Side-chain swaps in a nanobody against an Emiliania huxleyi ubiquitin-like protein

The target was a ubiquitin-like domain-containing protein from Emiliania huxleyi, with this sequence: MADEAKPEVNKINVRVKNQGGEEIHFALKSTTKLSKMMQAYADRQGQPVDSFRFVFDGERLNPDHTVDDAGLEDQDSIDAFQEQVGGHADKERAAPSFGK

The starting nanobody had this sequence: QVQLQESGGGLVQPGGSLTLSCAASGYTFSKHAMGWFRQAPGKENEGVAAISPSGGKTTYADSVKGRFTISRDNAKDTVYLRMNSLKPEDTAIYYCASDLENNDDDPIWVYWGQGTQVTVSS

Predicted structure:
């Protein structure tokens, strides 16, 4: 007997806001990888996922982490920033060089 | 553009029944899982029920099992929530939701309706 079709109803609510003040509301499992949310956001925006940077609580979110790993709780907001085209290749000023 | 519109909310006495409907447009409804969520005063939004794209699989929150039934009519692009044996604790704004794409067991709920108020007054 496989009851695996039970869609998860224990979801947390997360909002992703862009620089223009638009918000997209997501309901996710705490174990969902952030890369899945990021891809869903980018798909909704009609743009490649690598054109966005996602920031929570002052730190860039790691796409390999889960919602829970990032410390996201219900009703938290994530800021989405669009990567600057062309000028971004100017390598880090403030960021460490560890590929982050 | 995806639009979800709930209807059927209202005031009902404890022990009563209501059926909520959610009409969908702007996408291929039959390819998306649908869900009902609710937000009670002073509480966080919580999942209530979800149904697979074909209607063959359903899930319910423990607090509503045996009292609520989710169903869908893919010919009418509509999902329903039949609520029986209503309690004051069921008072909330009820939201229809849809996943972004295809059925898998980890839907990401990203399309939302405007909500319909259900009030169970004692």
């Amino acid at each position: 007997m496989a009851d695996e079709a039970k869609p998860e109803v224990n979801k947390i609510n997360v909002r992703v806001k862009n620089q223009g003040g638009e918000e997209i509301h997501f309901a996710l499992k705490s174990t969902t990888k952030l890369s899945k949310m990021m891809q869903a956001y980018a798909d909704r925006q009609g743009q490649p996922v690598d054109s966005f940077r996602f920031v929570f609580d002052g730190e860039r979110l790691n796409p390999d982490h889960t919602v829970d790993d990032a410390g996201l709780e219900d009703q938290d907001s994530i800021d989405a920033f669009q990567e600057q085209v062309g000028g971004h290749a100017d390598k880090e000023r403030a960021a460490p060089s560890f590929g982050k | 553009q995806v639009q979800l519109q709930e209807s059927g909310g209202g005031l009902v006495q404890p022990g009563g029944s209501l059926t909520l409907s959610c009409a969908a447009s702007g996408y291929t409804f039959s390819k998306h899982a649908m869900g009902w969520f609710r937000q009670a005063p002073g509480k966080e939004n919580e999942g209530v029920a979800a149904i697979s794209p074909s209607g063959g699989k359903t899930t319910y929150a423990d607090s509503v099992k045996g009292r609520f039934t989710i169903s869908r009519d893919n010919a009418k692009d509509t999902v329903y929530l039949r609520m029986n044996s209503l309690k004051p604790e069921d008072t909330a704004i009820y939201y229809c939701a849809s996943d972004l794409e295809n059925n898998d067991d980890d839907p990401i709920w990203v399309y939302w309706g405007q909500g319909t108020q259900v009030t169970v007054s004692s």

Residues are numbered sequentially along each chain, not by an antibody scheme. The site on the target took in a strand running from Ile24 to Leu28, a helix bearing Lys36, Ala40 and Arg44, and a loop near the N terminus that includes Pro7 and Lys11. The binder's CDR3 lay against the strand and helix, its CDR2 met the N-terminal loop, and framework residues reached the target's Asn13, His25 and Ala27. All structures and binding changes described here were computed, not measured. Each mutant carried one swap and was compared with the working design, the best sequence up to that point.

The first mutant was Thr59→Ala in CDR2, where the threonine rested against the target's Val9. Predicted binding was essentially unchanged, and the starting sequence remained the working design. The alanine only grazed the target's Lys6, Pro7 and Val9, which suggests that close packing at this position contributed little.

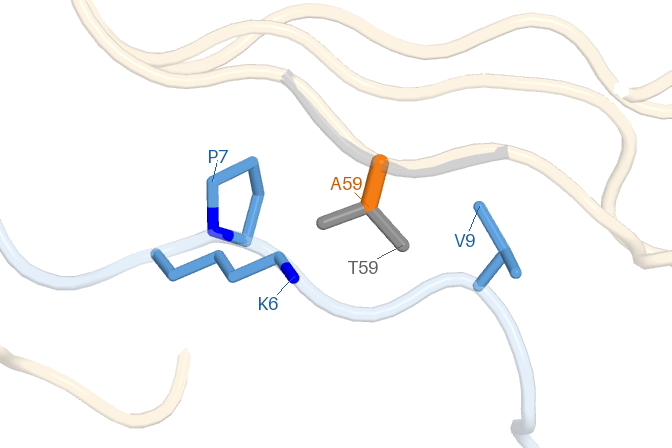
Thr59→Ala near the target's Lys6, Pro7 and Val9, with the old binder laid onto the new pose, the old side chain in gray, the new one in orange and target residues in blue. Here and below, any dashes link polar atoms that lie close in one sampled model; the discussion ignores those that don't recur across predictions.

Asp106→Leu changed a CDR3 residue that formed salt bridges with the target's Lys11 and Lys36, lay against Lys29, and hydrogen-bonded to Thr32 and, through backbone, to Lys36. The swap was predicted to weaken binding greatly and was discarded. The mutant could not be placed reliably on the target, so its contacts are unknown. Leucine is close to aspartate in size but has neither charge nor hydrogen-bonding groups on its side chain, a probable mismatch for a spot ringed by lysines.

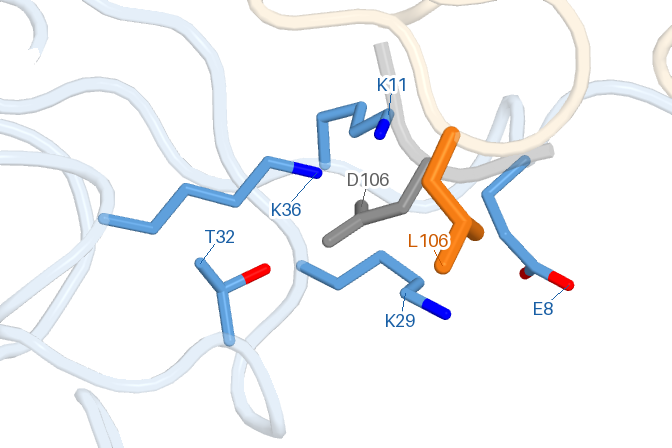
Asp106→Leu laid onto the earlier design's pose, with the target's Lys11, Lys29, Thr32 and Lys36.

Asp106→Pro replaced the same lysine-facing aspartate with a ring that restricts the backbone. A large loss of binding was predicted, and the aspartate stayed. Again no dependable model of the complex emerged. Proline may have distorted the loop, but the simpler explanation, shared with leucine, is the missing carboxylate.

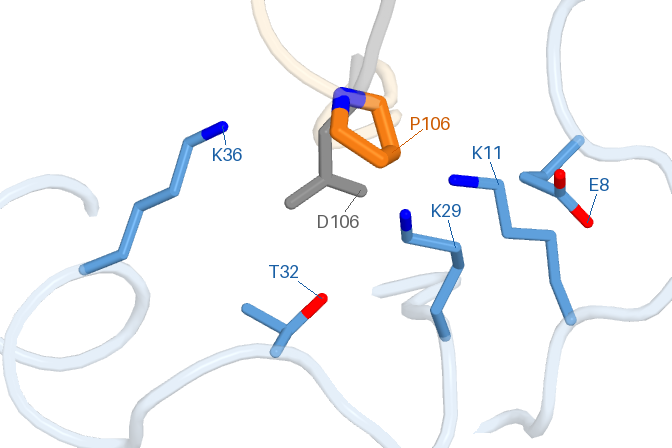
Asp106→Pro laid onto the earlier design's pose, with the target's Lys11, Lys29, Thr32 and Lys36.

Further along CDR3, Tyr111→Glu altered a tyrosine that lay against Arg44 of the target helix. This swap was predicted to strengthen binding, and the mutant became the working design. The glutamate kept the packing against Arg44 and added a salt bridge to it, the likely source of the gain. Nearby, the binder's Glu101 took over from Leu100 against the target's Ala40, which brought it near the like-charged Asp43, and the binder's Val110 lost a backbone hydrogen bond to Arg44.

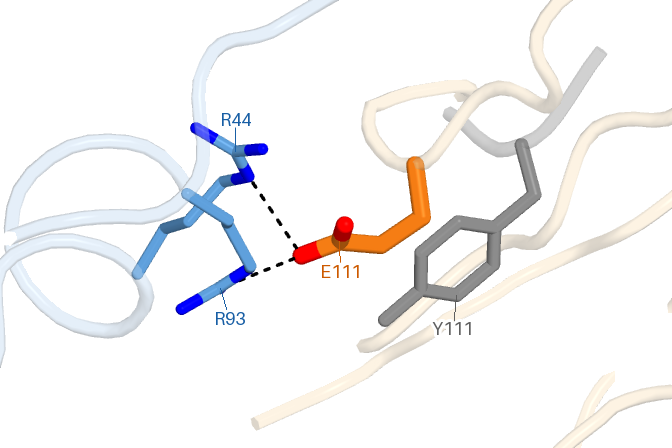
Tyr111→Glu with the target's Arg44 and Arg93.

Asp106→Ser came next. In the new working design, the aspartate touched the target's Lys29, hydrogen-bonded to Thr32 and paired with Lys36. The mutant was predicted to bind more weakly and was not kept. Serine made only marginal contact with those residues. The binder's Ile108 gained contact with the target's Thr32, while its Glu101 left Ala40. A small polar group apparently could not stand in for the negative charge, although this complex, unlike those with leucine and proline, could still be modelled.

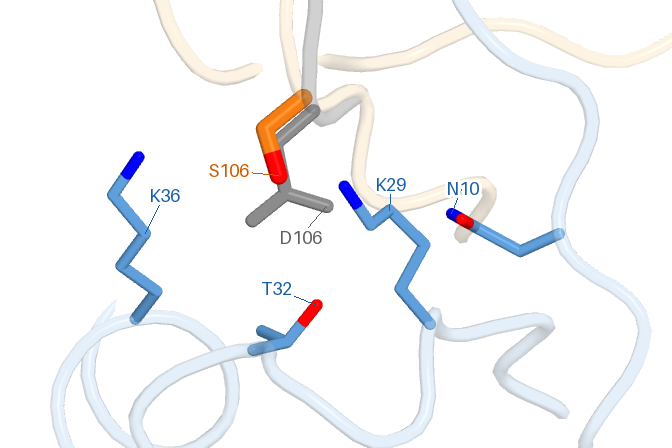
Asp106→Ser with the target's Asn10, Lys29, Thr32 and Lys36.

Ile108→Met changed a CDR3 side chain that sat between the target's strand and helix, touching Phe26, Leu28, Lys36 and Ala40. Weaker binding was predicted, so isoleucine was retained. Methionine kept Phe26, Leu28 and Lys36 and reached Met37 instead of Ala40, and the binder's Glu101 also lost Ala40. Since both side chains are hydrophobic, shape probably mattered, with the branched, stiffer isoleucine fitting this groove better than a flexible chain.

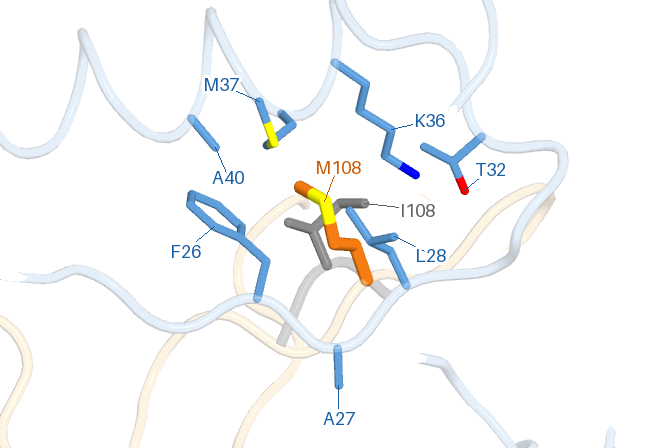
Ile108→Met with target residues including Phe26, Leu28, Lys36, Met37 and Ala40.

In CDR2, Pro53→Phe replaced a proline that only brushed the target's Glu4. The swap was predicted to weaken binding and was dropped. Phenylalanine found no lasting partner on the target. The binder's Lys57 lost contact with Glu4, while its Glu101 came against the target's Asp43. The proline may have served less as a contact than as a brace for the CDR2 loop.

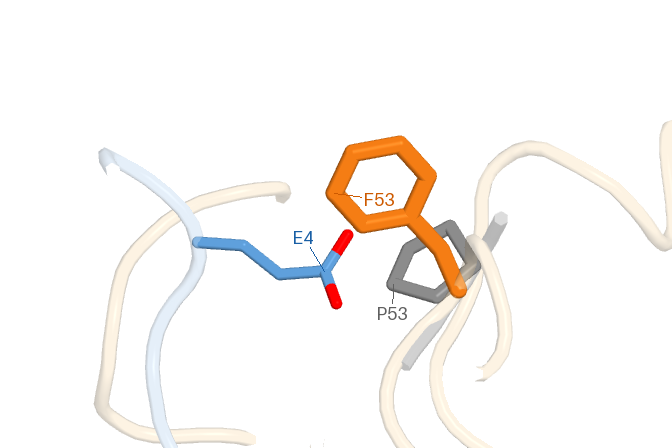
Pro53→Phe with the target's Glu4.

Asp105→Pro acted on a CDR3 residue whose backbone hydrogen-bonded to the backbone of the target's Glu8. Predicted binding fell sharply, and the working design stood. The proline made only a glancing contact with the target's Ala5, the bond to Glu8 was gone, and the binder's Glu101 moved away from the target helix. Proline lacks an amide hydrogen and allows few backbone angles, so it probably could not hold the loop shape that aspartate supported.

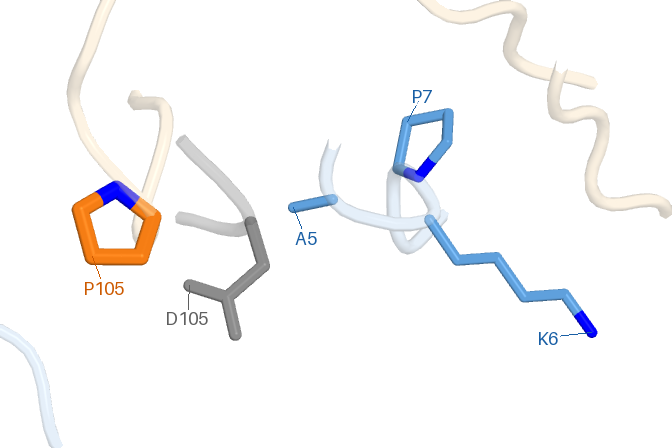
Asp105→Pro with the target's Ala5, Lys6 and Pro7.

Ala50→Met lengthened a CDR2 side chain that sat against the target's Pro7. The mutant was predicted to bind far more weakly and was set aside. Methionine touched both Pro7 and Glu8, but the binder's Lys57 lost its hold on the target's Ala5 and Lys6. The extra bulk most likely pushed the target's N-terminal loop away from CDR2, costing more than the added contact returned.

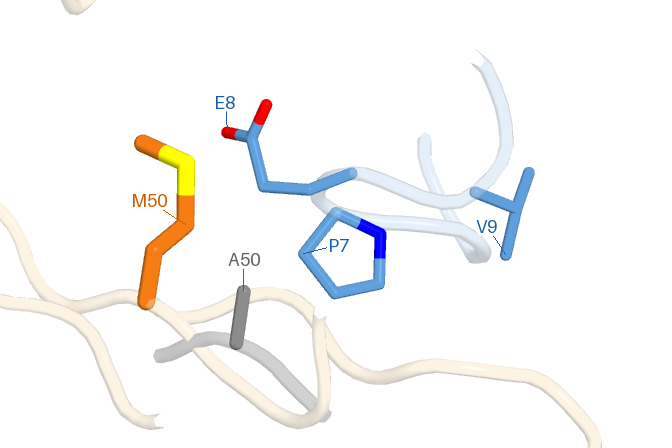
Ala50→Met with the target's Pro7, Glu8 and Val9.

Pro53→Lys put a positive charge where the proline skimmed the target's acidic Glu4. This was predicted to weaken binding, and the proline stayed. The lysine formed no salt bridge or other persistent contact, and the binder's Lys57 came off the target's Ala5. As with phenylalanine, the loop may have lost rigidity and gained nothing in return.

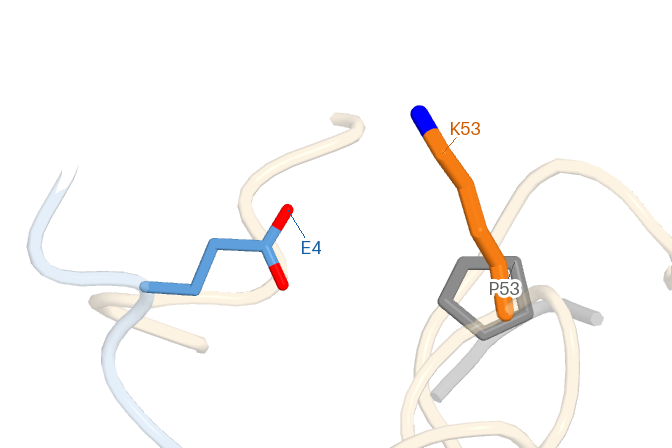
Pro53→Lys with the target's Glu4.

Asp105→Asn removed the charge but kept the shape of the residue that paired, backbone to backbone, with the target's Glu8. The prediction was for weaker binding, and the swap was not adopted. Asparagine lay against the target's Ala5 without the Glu8 bond, although the binder's Val110 regained its backbone hydrogen bond to Arg44. Both replacements at position 105 thus lost the link to Glu8. Because asparagine has an ordinary backbone, the aspartate side chain itself may have helped to position the loop.

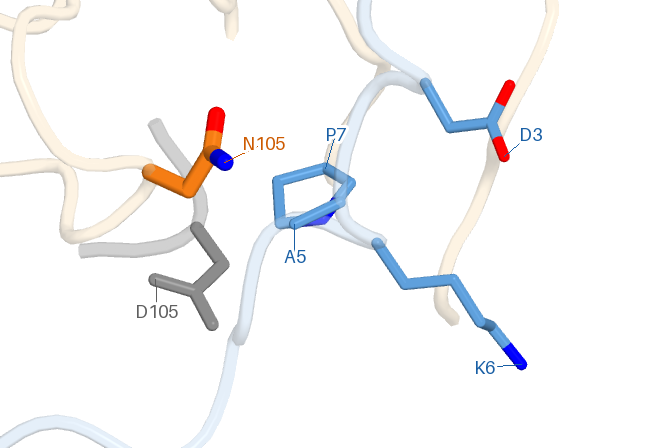
Asp105→Asn with the target's Asp3, Ala5, Lys6 and Pro7.

Val110→Met changed a CDR3 valine that touched the target's Phe26. Binding was predicted to strengthen, and this mutant, which also carried Glu111, became the working design. Methionine stayed on Phe26 and extended to Ala40 and Arg44. Its longer chain probably covered surface between the target's strand and helix that valine could not reach.

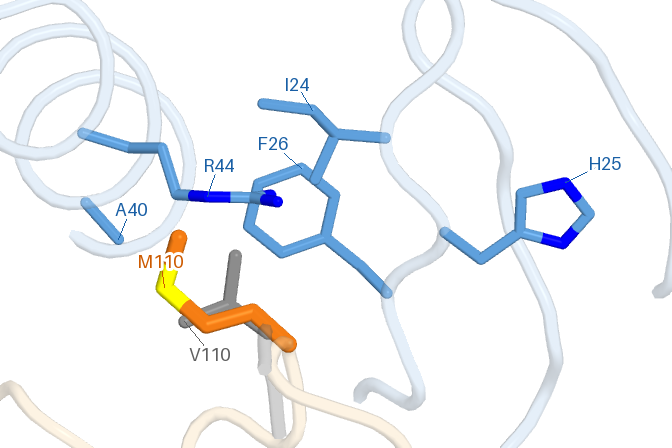
Val110→Met with the target's Ile24, His25, Phe26, Ala40 and Arg44.

Thr58→Glu introduced an acid at a CDR2 position in faint contact with the target's Lys6. No clear change in binding was predicted, and the threonine was kept. The glutamate remained just as peripheral and formed no salt bridge, while the binder's Asp106 lost its backbone hydrogen bond to the target's Lys36. The new charge was presumably too far from a partner to matter.

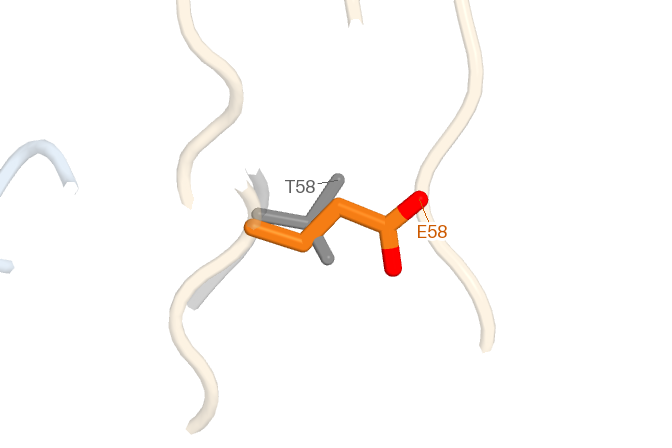
Thr58→Glu, with no target residue close enough to be drawn.

Asp104→Val replaced a CDR3 aspartate that, in the working design, only grazed the target's Ala5 and Pro7. It was predicted to weaken binding and was rejected. Valine kept a faint contact with Ala5, and the binder's Ser52 and Ser54 lost their hydrogen bonds to the target's Glu4. The local contacts did not explain the result. The aspartate had paired with the target's Lys36 in the starting model, however, so its charge may still have been useful.

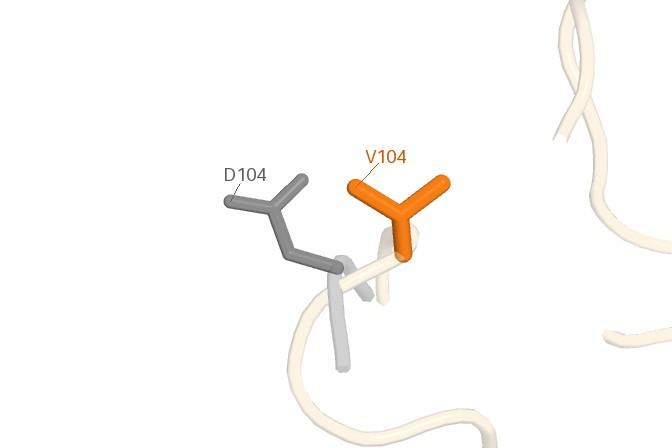
Asp104→Val with the old binder laid onto the new pose and no target residue close enough to be drawn.

Pro107→Leu altered a CDR3 proline that lay against the target's Pro7 and made a backbone hydrogen bond to Lys11. The mutant was predicted to bind less well and was not carried forward. Leucine preserved both interactions, but other binder residues were affected. Asp105 lost its backbone bond to the target's Glu8, Asp106 lost its salt bridge to Lys11 while gaining packing on Thr32, and Lys57 left Ala5. The proline therefore probably held its acidic neighbours in register.

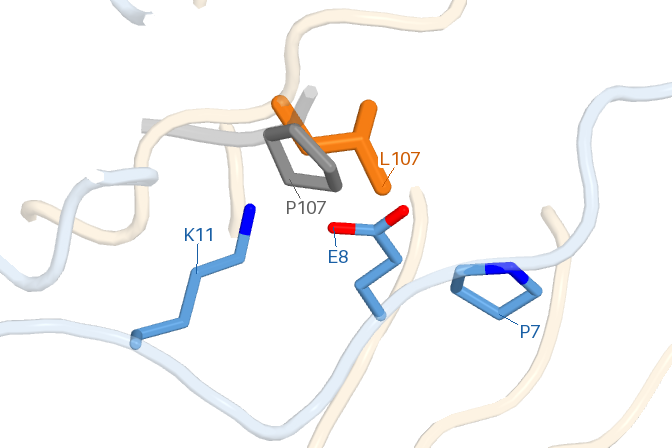
Pro107→Leu with the target's Pro7, Glu8 and Lys11.

Pro53→Thr placed a small polar residue at the CDR2 position that lightly touched the target's Glu4. Predicted binding weakened, and the working design was unchanged. Threonine made no consistent contact with the target, and no other contact changed. Aromatic, basic and small polar replacements had all fared worse, which points to a role for the proline ring in shaping the loop, though the contacts alone did not show this.

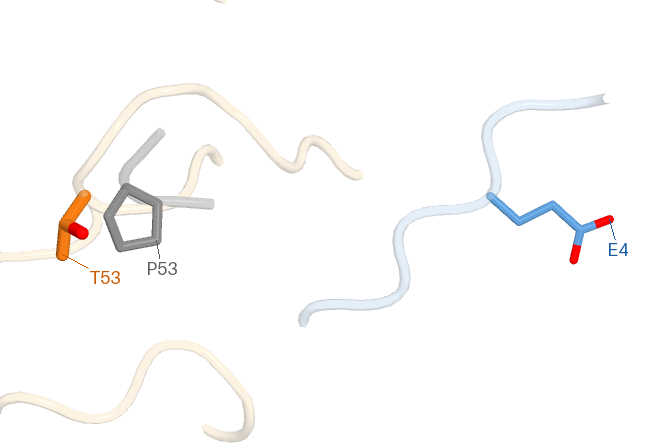
Pro53→Thr with the target's Glu4.

Ala50→Val added two methyl groups to the alanine, which now lay against the target's Pro7 and Val9. The swap was predicted to weaken binding severely, and alanine was retained. The binder shifted on the target, leaving the valine without a stable contact. The binder's Phe37 came off the target's Ala27, and hydrogen bonds from its Asn45 to Asn13 and from its Ser52 to Glu4 were lost. Together with the methionine result, this suggests there was room for little more than a methyl group.

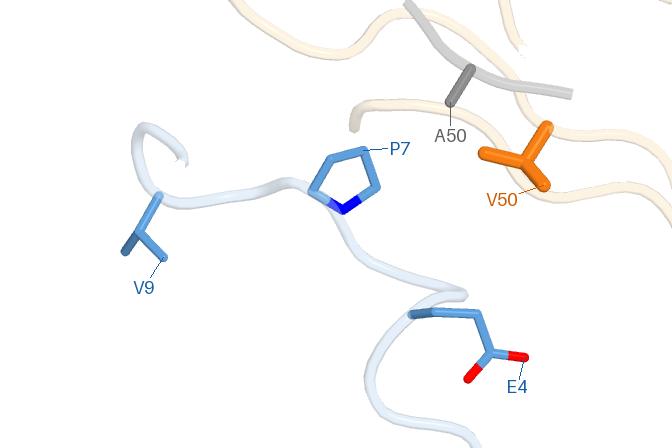
Ala50→Val with the target's Glu4, Pro7 and Val9.

Trp109→Phe changed a CDR3 tryptophan that packed against the target's Lys11 and Ala27, hydrogen-bonded to the backbone of Glu8, and paired its own backbone with that of Ala27. Stronger binding was predicted, and the swap joined Met110 and Glu111 in the working design. Phenylalanine kept the packing and the backbone pairing but gave up the bond to Glu8. No new contact accounted for the gain, though the smaller ring may have fitted with less strain.

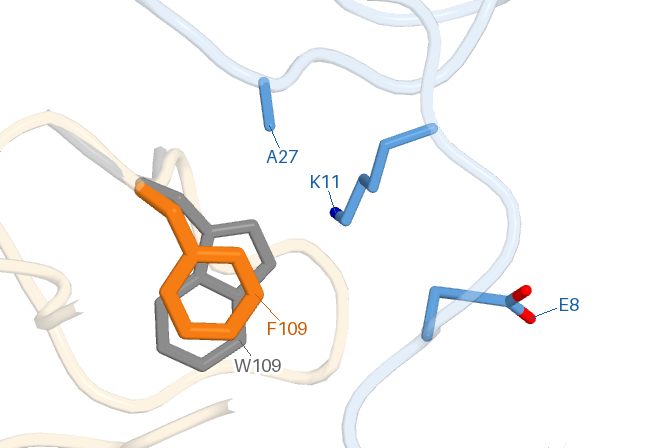
Trp109→Phe with the target's Glu8, Lys11 and Ala27.

Lys57→Arg exchanged one basic residue for another in CDR2, where the lysine lay along the target's Glu4, Ala5 and Lys6. Predicted binding stayed about level, so the lysine remained. Arginine made the same contacts and added a hydrogen bond to the backbone of Glu4. Such a bond, exposed to water at a probably mobile end of the chain, may be worth little.

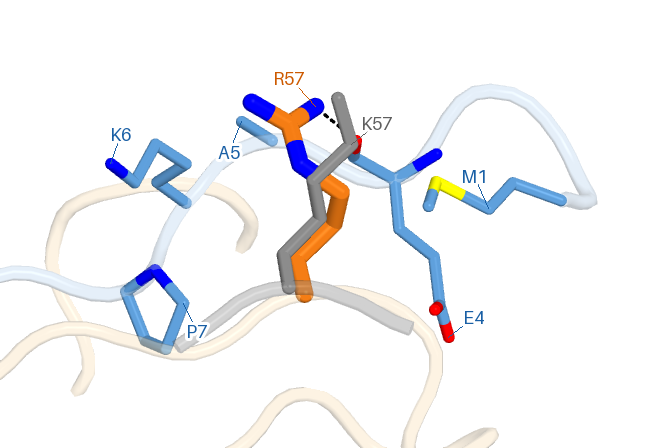
Lys57→Arg with the target's Met1, Glu4, Ala5, Lys6 and Pro7.

The best design overall was Trp109→Phe/Val110→Met/Tyr111→Glu. Its interface was modelled with confidence, and it was predicted to bind far more strongly than the starting nanobody. Its sequence was: QVQLQESGGGLVQPGGSLTLSCAASGYTFSKHAMGWFRQAPGKENEGVAAISPSGGKTTYADSVKGRFTISRDNAKDTVYLRMNSLKPEDTAIYYCASDLENNDDDPIFMEWGQGTQVTVSS

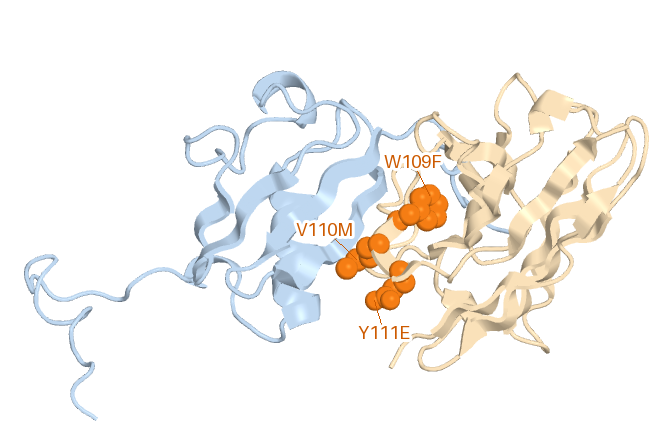
The final complex, with the target in pale blue, the binder in pale orange, and the side chains from Trp109→Phe/Val110→Met/Tyr111→Glu as orange spheres.

Against this target, the predictions favored a CDR3 with acidic residues on either side of a hydrophobic core. The preferred acids were Asp106, facing the target's Lys11, Thr32 and Lys36, and Glu111, facing Arg44, with Asp104 and Asp105 also worth keeping. The core did best with branched Ile108 against the target's Phe26 and Leu28, Phe109 against Lys11 and Ala27, and long, flexible Met110 spanning Phe26, Ala40 and Arg44. The binder's framework residues Phe37, Asn45 and Trp112 also contacted the target but were not varied.

In CDR2, the predictions favored a very small side chain at position 50, against the target's Pro7, while the swaps tried at positions 57, 58 and 59 made little difference. They argued against adding bulk at position 50, removing the charge from the binder's aspartates at 104 to 106, and replacing its prolines at 53 and 107, which probably hold the loops in shape.